Biochemist: Which surface of the target does this binder cover?

Structural biologist: It lies across the strands and neighbouring loops of a leucine-rich repeat domain-containing protein from Myxococcota, and also meets a helical stretch near that protein's N-terminus. All structures and outcomes here are a model's in silico predictions, not measurements.

Biochemist: The target sequence is: MVGRARGRALYEFGWFYALFSSIGLAALTSGCDSPGASKEPAAQASSQAITAPAPTASPAATPTASPAASPAAPPKKKLADCPKDKVVTFTDQTLETVVRRQLRKESGPIERAELAKVKTLDLSQAPSNDELDPCIFPAFTGLKGLYLAPGKLDDLSPIKGLTQIESLRASATLIKDLSPLSGLTKLDRLDIGRTPVSDLKPLATLVNLTELQIDDTEVTDLTPLASLKKLSVLLLKRTRVSDVTPLKGLRELKHLYIEGSLVKDTTPLLGIPKLKIHE

The starting minibinder, 69 residues long, is: MKIPDQAVAFMREHGLDDNEAQQFWLMVIDGLESVGLGAALEEEEPSEDAQDLFEFYKKVMKKRLKRWR

Computed backbone of the complex, before any changes:
Amino acid sequence: MVGRARGRALYEFGWFYALFSSIGLAALTSGCDSPGASKEPAAQASSQAITAPAPTASPAATPTASPAASPAAPPKKKLADCPKDKVVTFTDQTLETVVRRQLRKESGPIERAELAKVKTLDLSQAPSNDELDPCIFPAFTGLKGLYLAPGKLDDLSPIKGLTQIESLRASATLIKDLSPLSGLTKLDRLDIGRTPVSDLKPLATLVNLTELQIDDTEVTDLTPLASLKKLSVLLLKRTRVSDVTPLKGLRELKHLYIEGSLVKDTTPLLGIPKLKIHE
Amino acid sequence: MKIPDQAVAFMREHGLDDNEAQQFWLMVIDGLESVGLGAALEEEEPSEDAQDLFEFYKKVMKKRLKRWR
Repeated sequence: MVGRARGRALYEFGWFYALFSSIGLAALTSGCDSPGASKEPAAQASSQAITAPAPTASPAATPTASPAASPAAPPKKKLADCPKDKVVTFTDQTLETVVRRQLRKESGPIERAELAKVKTLDLSQAPSNDELDPCIFPAFTGLKGLYLAPGKLDDLSPIKGLTQIESLRASATLIKDLSPLSGLTKLDRLDIGRTPVSDLKPLATLVNLTELQIDDTEVTDLTPLASLKKLSVLLLKRTRVSDVTPLKGLRELKHLYIEGSLVKDTTPLLGIPKLKIHE
Repeated sequence: MKIPDQAVAFMREHGLDDNEAQQFWLMVIDGLESVGLGAALEEEEPSEDAQDLFEFYKKVMKKRLKRWR
């Protein structure tokens, strides 16, 4: 009863919030830096944002969000260098904004313990993504969804203990090492496309995966996916994958995207019922 | 019926809170865009492929909700 009553009120707020996030980054970026822009009624924002910005935001990582133009990356933080204060110091304004919205705390100090209540971090529209702050990210112990912007990010170790994560978008980054993900057993949706990843072994234990995107990666060996019996959607476009035999036992696979891969023989997959192969 | 209207209907039918609704909507947007079907979000009658993926995302979300509740 309490959760459903809370869900109704928060449902209207959450819908408005998601839609304004899309509009705010595309149409209201300058307005978000100004006082008062954040108070628009949900109904107006909902009708404006639903169709236009959402479809284009997901693929926008392809054209221009490349961080290659920013050569002067600061040194990476280490956990040992983290402040021991109970109050979080945010150096990323987009992260702070998203956290405050999730906590419904527009101002004032945020303690590390409060970060456990954050369930969704949509950072997909952040202007940069060079590092997951190792002083902050491990405290998001209740996080279910993490959506990162394109950028120079190459280290997922700060999220390795976040065992509640079910969705991760880390596409268009410089990630190579997936080992931090191997314990995230609730993960059912993973996007690591447009990364230099080549080794999928860390994913072999993620038996709840239903959707995996590895487009535009250095992957060639699908053997680690052979045990992922819930896998239903697999994108491996523009990879050097040629052998799809590891997928032959994936009876729940419904959509396989192989455009621009080296796959020439899909006969190992003939036993998978209702599979649609997108070439 | 447009996929956004169907998504709102699903959110109301299952009583999704803020975080649940945001997670579902991000799943739908990212999913359709990743396969080049983002235009379906504006169509009065989405294509069969877009509708099939949307139905898949509803099923994924239902399984999550059972775990969460």

Each mutant is built on, and compared with, the best design so far, which we call the template. What happens with D17N, M27R and R64P?

Structural biologist: Binder D17, in a loop, has no stable contact. M27, in helix 2, rests against target R189. R64, in helix 4, forms salt bridges with target E166 and D188 and a hydrogen bond with S167. This mutant is far less likely to bind, by the model, and cannot be placed reliably. Proline probably disrupts the helix while removing those bonds, and arginine at 27 may repel target R189, but the effects cannot be separated.

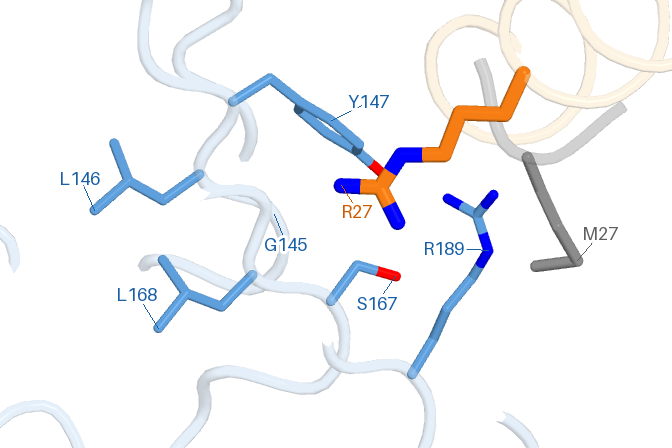
M27R overlaid on the template's pose near target Y147 and R189, with the old side chain gray, the new one orange and target residues blue. Here and below, any dashes link polar atoms that lie close in one sampled model; the text goes by what most predictions agree on, which may be fewer bonds.

Biochemist: What about R67Y alone?

Structural biologist: Binder R67, in helix 4, also pairs with target E166 and D188. The substitution is predicted to be severely damaging. No dependable binding mode emerges, which suggests that this acidic patch needs a positive charge that tyrosine cannot supply.

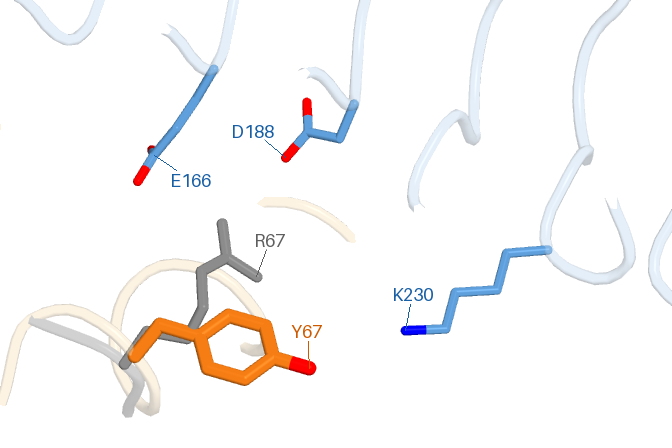
R67Y beside target E166, D188 and K230.

Biochemist: And E33Y with V35N?

Structural biologist: Both lie in helix 2, where E33 has no regular partner and V35 nestles against target L235 and Y257. The pair comes out far behind in the prediction, with its placement uncertain. A polar amide may suit that hydrophobic spot poorly, though the tyrosine could contribute.

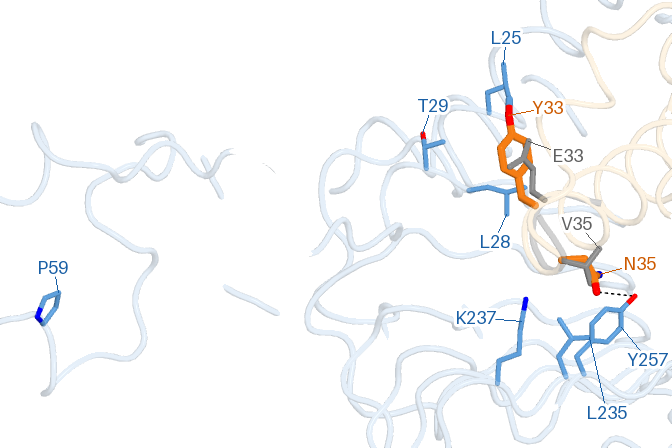
E33Y and V35N with target L235, K237 and Y257.

Biochemist: How do D17L, A21S and I29L fare?

Structural biologist: Neither the binder's loop residue D17 nor A21 and I29 in helix 2 touch the target consistently. Together the substitutions are predicted to impair binding greatly, leaving no trustworthy arrangement of the complex. The contacts don't explain this result.

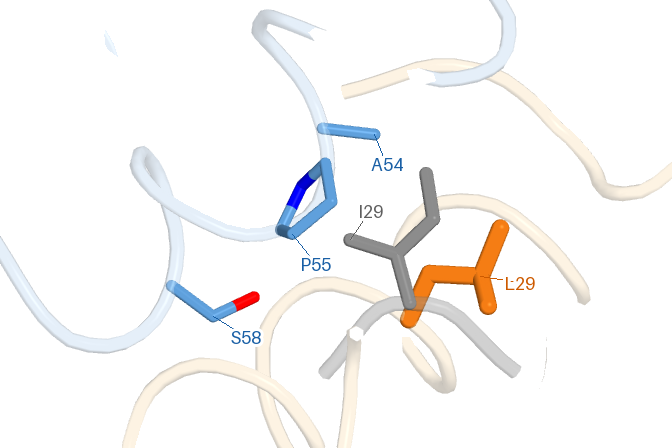
I29L superimposed on the template's pose, near target A54, P55 and S58.

Biochemist: What of L16Y, D49A and F56W?

Structural biologist: Binder L16 is a loop residue without a lasting contact. In helix 4, D49 pairs with target K276, and F56 lies against target T210, S232 and V233. This set is predicted to destabilize the complex severely, and the binder finds no clear position. The lost charge pair or the bulkier ring could be responsible.

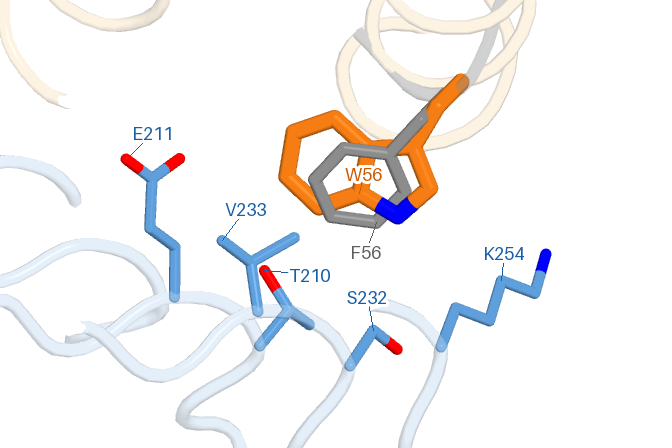
F56W overlaid on the template's pose, with target T210, S232 and V233.

Biochemist: And D17L with M27E?

Structural biologist: Again, binder D17 has no fixed partner and M27 leans on target R189. The mutant is much less likely to bind, by the model, which cannot dock it convincingly. Glutamate might seem a natural partner for arginine, but binder D30 already pairs with R189, so another acid may be unwelcome. D17L could also be the cause.

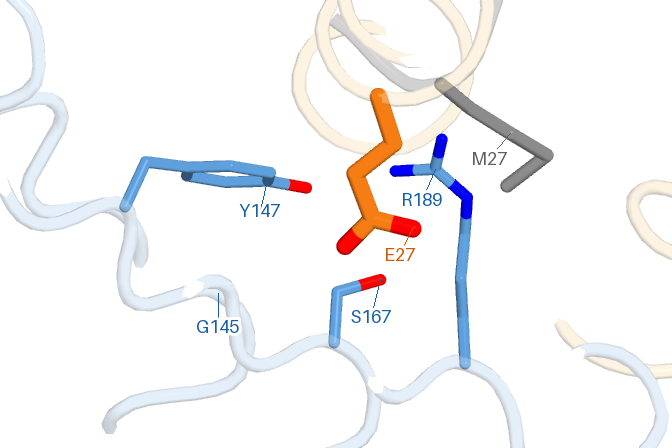
M27E set onto the template's pose, near target Y147 and R189.

Biochemist: What does K63R do?

Structural biologist: Binder K63, in helix 4, makes no persistent contact. Arginine is predicted to improve binding, and this mutant becomes the template. The binder shifts, and R63 forms a salt bridge with target E252. Its longer reach and broad guanidinium group probably make that pairing easier.

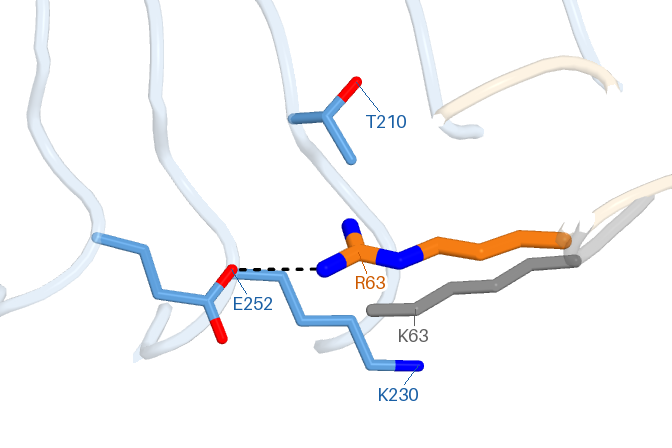
K63R with target T210, K230 and E252.

Biochemist: And R63M at that position?

Structural biologist: That replaces the arginine paired with target E252. It is predicted to be highly damaging, and no reliable complex results. Lysine lacks a steady bridge too, yet allows a defined complex, so positive charge itself may matter here.

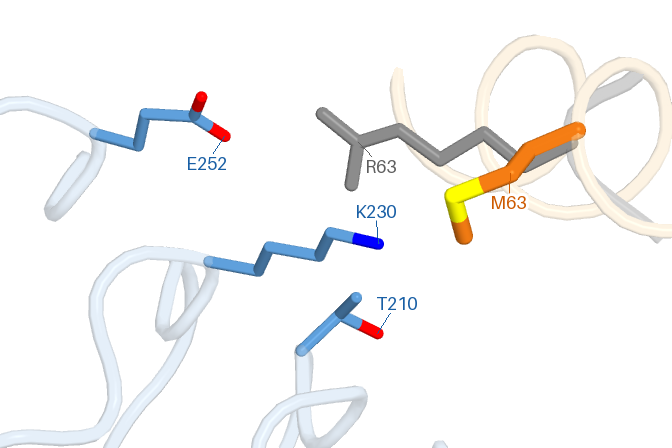
R63M overlaid on the template's pose, near target K230 and E252.

Biochemist: How about L53V?

Structural biologist: Binder L53, in helix 4, sits against target H255. The mutant falls far behind in the prediction. V53 keeps no stable contact, the binder moves, and target K276 pairs with binder D52 instead of D49. Valine is probably too short to reach the histidine, and its branched shape suits helices less well.

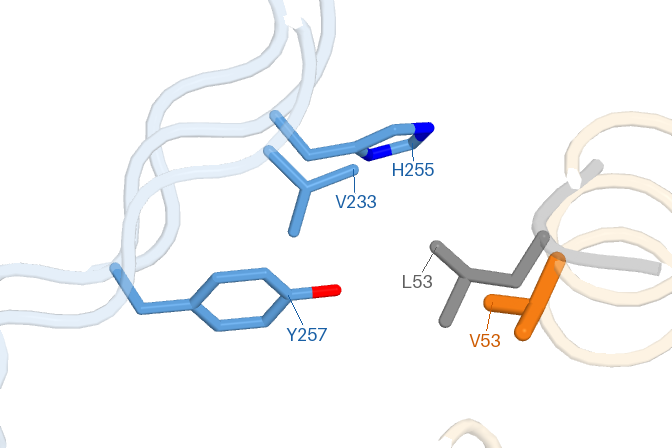
L53V beside target V233, H255 and Y257.

Biochemist: What happens with D18E and N19D?

Structural biologist: At the start of helix 2, D18 forms a salt bridge with target R104, and N19 touches target K119. The pair is predicted to stabilize the complex greatly and enters the template. E18 keeps the bridge and also reaches target F20, D19 pairs with R104 too, and binder A21 now meets F20. Extra length at 18 or extra charge at 19 may help, but neither is tested alone.

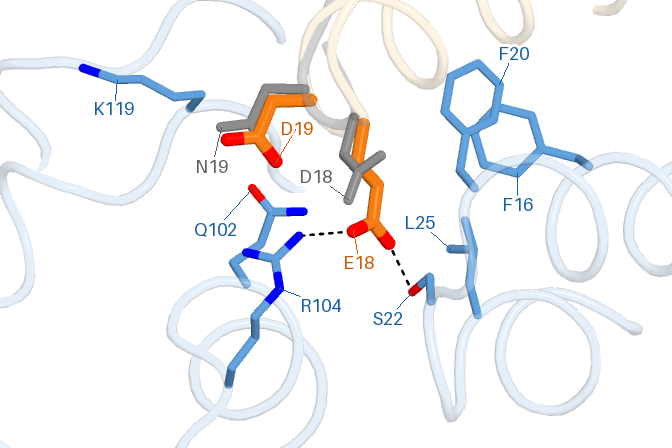
D18E and N19D with target F20, R104 and K119.

Biochemist: And M27L, D49T and R63L?

Structural biologist: Binder M27 contacts target R189, D49 pairs with target K276, and R63 in this template only grazes target T210 and K230. The combination is predicted to impair binding severely, with no credible placement. Losing two charges from helix 4 is a plausible cause, although leucine at 27 may share the blame.

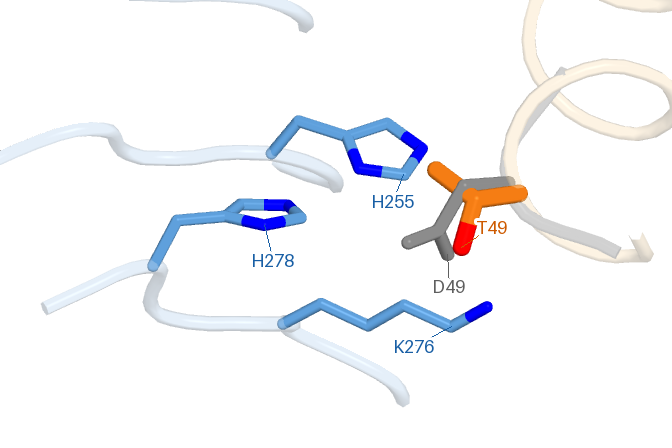
D49T superimposed on the template's pose, near target H255, K276 and H278.

Biochemist: What about A21I, M27D and V60Y?

Structural biologist: Binder A21 touches target F20, M27 lies along target R189, and V60, in helix 4, brushes target D188 and T210. By the model, this mutant is far less likely to bind, and its position is unresolved. Larger side chains at 21 and 60 may crowd the interface, while aspartate lacks methionine's long nonpolar surface.

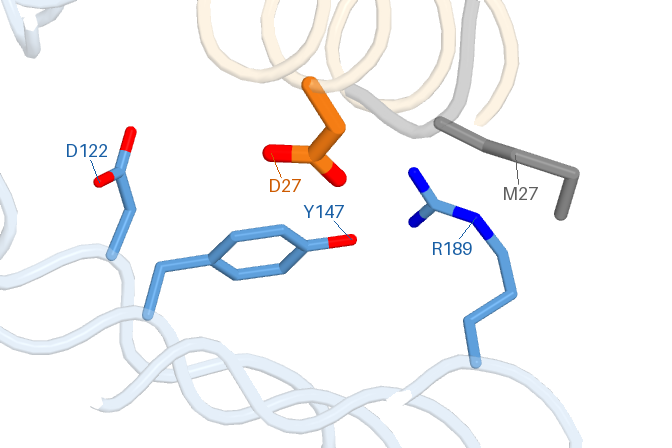
M27D set onto the template's pose, with target D122, Y147 and R189.

Biochemist: How do P4D, L16K and V60K compare?

Structural biologist: Binder P4, in helix 1, rests on target W15, L16 has no regular partner, and V60 lightly touches target D188 and T210. The mutant comes out behind in the prediction. K60 gains salt bridges with target D188 and E211 and a hydrogen bond to T210, while K16 stays unengaged. However, D4 only skims target L10 and W15, and binder S34 loses its hydrogen bond to target Q213. The new pairings may not repay those losses and the cost of stripping water from lysine.

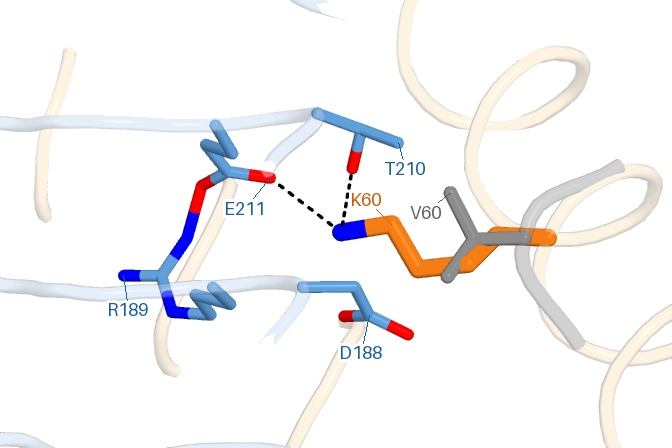
V60K among target D188, T210 and E211.

Biochemist: And I29V, F56H and W68S?

Structural biologist: Binder I29 just reaches target E12, and F56 covers target T210, E211, S232 and V233. W68, near the end of helix 4, lies against target K144 and E166, hydrogen bonding to the latter. The set is predicted to be advantageous and joins the template. H56 still meets T210 and V233, while V29 and S68 hold no steady contacts.

Elsewhere, binder K59 pairs with target E252, and binder V60 and R67 settle against target T210 and K186 respectively, though R64 loses its hydrogen bond to the target E166 backbone. Smaller side chains may let helix 4 seat better, but no single substitution can take the credit.

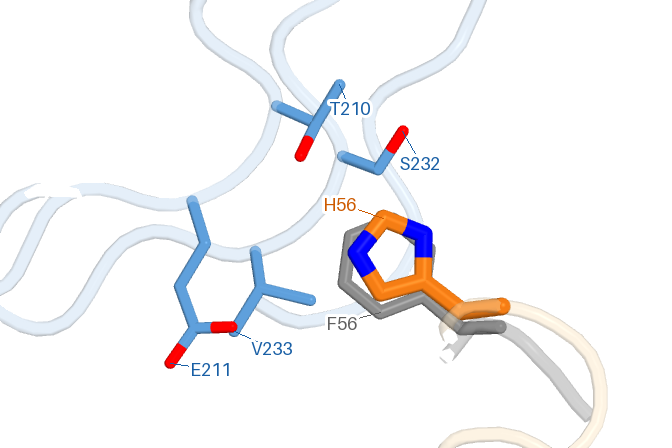
F56H with target T210, E211, S232 and V233.

Biochemist: What does M27F do by itself?

Structural biologist: Binder M27 still rests on target R189. Phenylalanine is predicted to be tolerated, with essentially no change, so the template keeps methionine. F27 retains that contact and adds a backbone hydrogen bond to R189. As the binder shifts, its D52 and V60 gain contacts with target H255 and D188, while its A21, H56 and Y57 lose interactions with target F16, V233 and E211, respectively. Gains and losses seem to cancel.

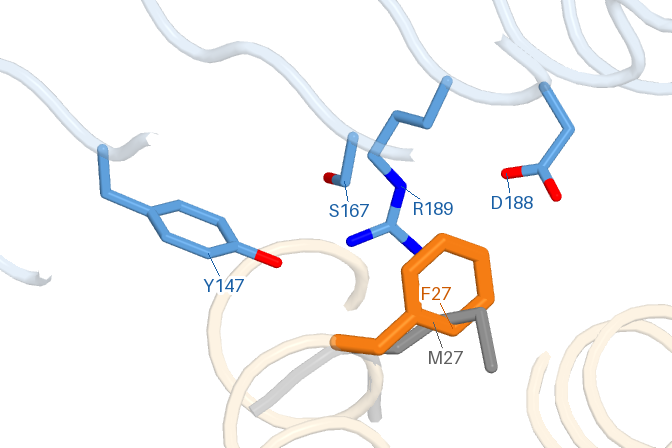
M27F beside target Y147, D188 and R189.

Biochemist: And E18R?

Structural biologist: Binder E18 touches target F20 and pairs with target R104. The mutant comes out about level in the prediction, and the template stays. R18 lies against R104 despite their like charges and hydrogen bonds to the backbone of target Q102, while binder D52 gains a hydrogen bond to target H255. The salt bridge at 18 thus appears dispensable when a long side chain finds other contacts.

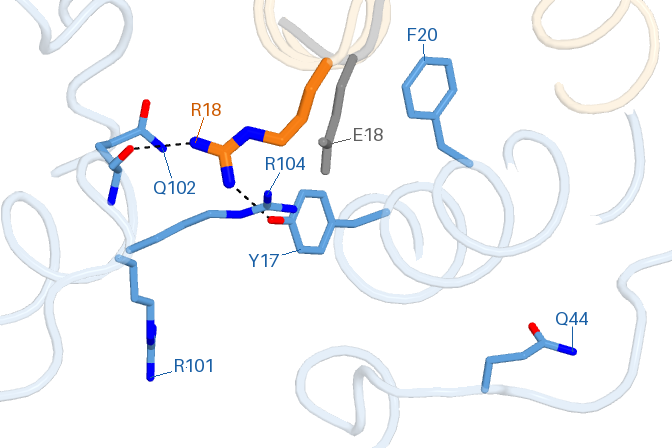
E18R with target F20, Q102 and R104.

Biochemist: Which design ranks highest overall?

Structural biologist: The one carrying D18E, N19D, I29V, F56H, K63R and W68S. By the model it is far more likely to bind than the start, and its interface is confidently predicted.

Its sequence is: MKIPDQAVAFMREHGLDEDEAQQFWLMVVDGLESVGLGAALEEEEPSEDAQDLFEHYKKVMKRRLKRSR

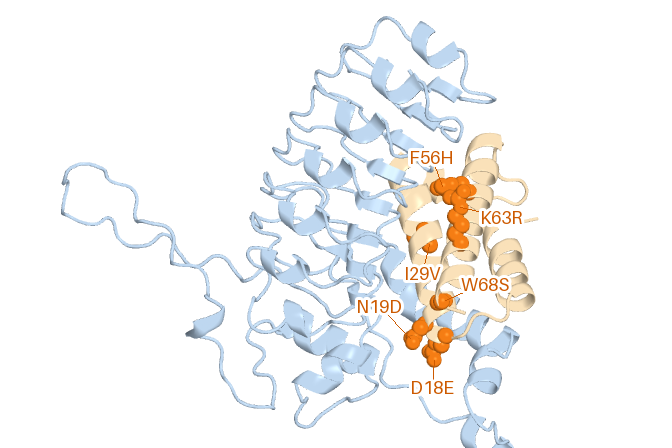
The whole final complex, with the target pale blue, the binder pale orange and side chains that differ from the start as orange spheres.

Biochemist: So what does this target want from a binder?

Structural biologist: The predictions favor an interface carried by helices 2 and 4. On helix 4, they favor positive side chains facing the target's acidic loops: K59 and R63 at target E252, and R64 and R67 at the patch formed by target E166 and D188. They also favor leucine's reach at 53, against target H255. The best design keeps an acid at 49 for target K276 and has modestly sized residues at 56 and 60 over target T210.

On helix 2, they favor a long side chain at 18, of either charge, alongside aspartate at 19, which ends up against target K119. Binder A21 and W25 cover the target's aromatic W15, F16 and F20, binder D30 pairs with target R169 and R189, and nonpolar V35 meets target L235 and Y257. Position 27 accepts methionine or phenylalanine.

The clearest things to avoid are removing the positive charge at 63 or 67 and shortening 53. Proline at 64, a charge at 27, a polar residue at 35, loss of the acid at 49 and larger residues at 56 or 60 also look unfavorable, though each appears only alongside other substitutions.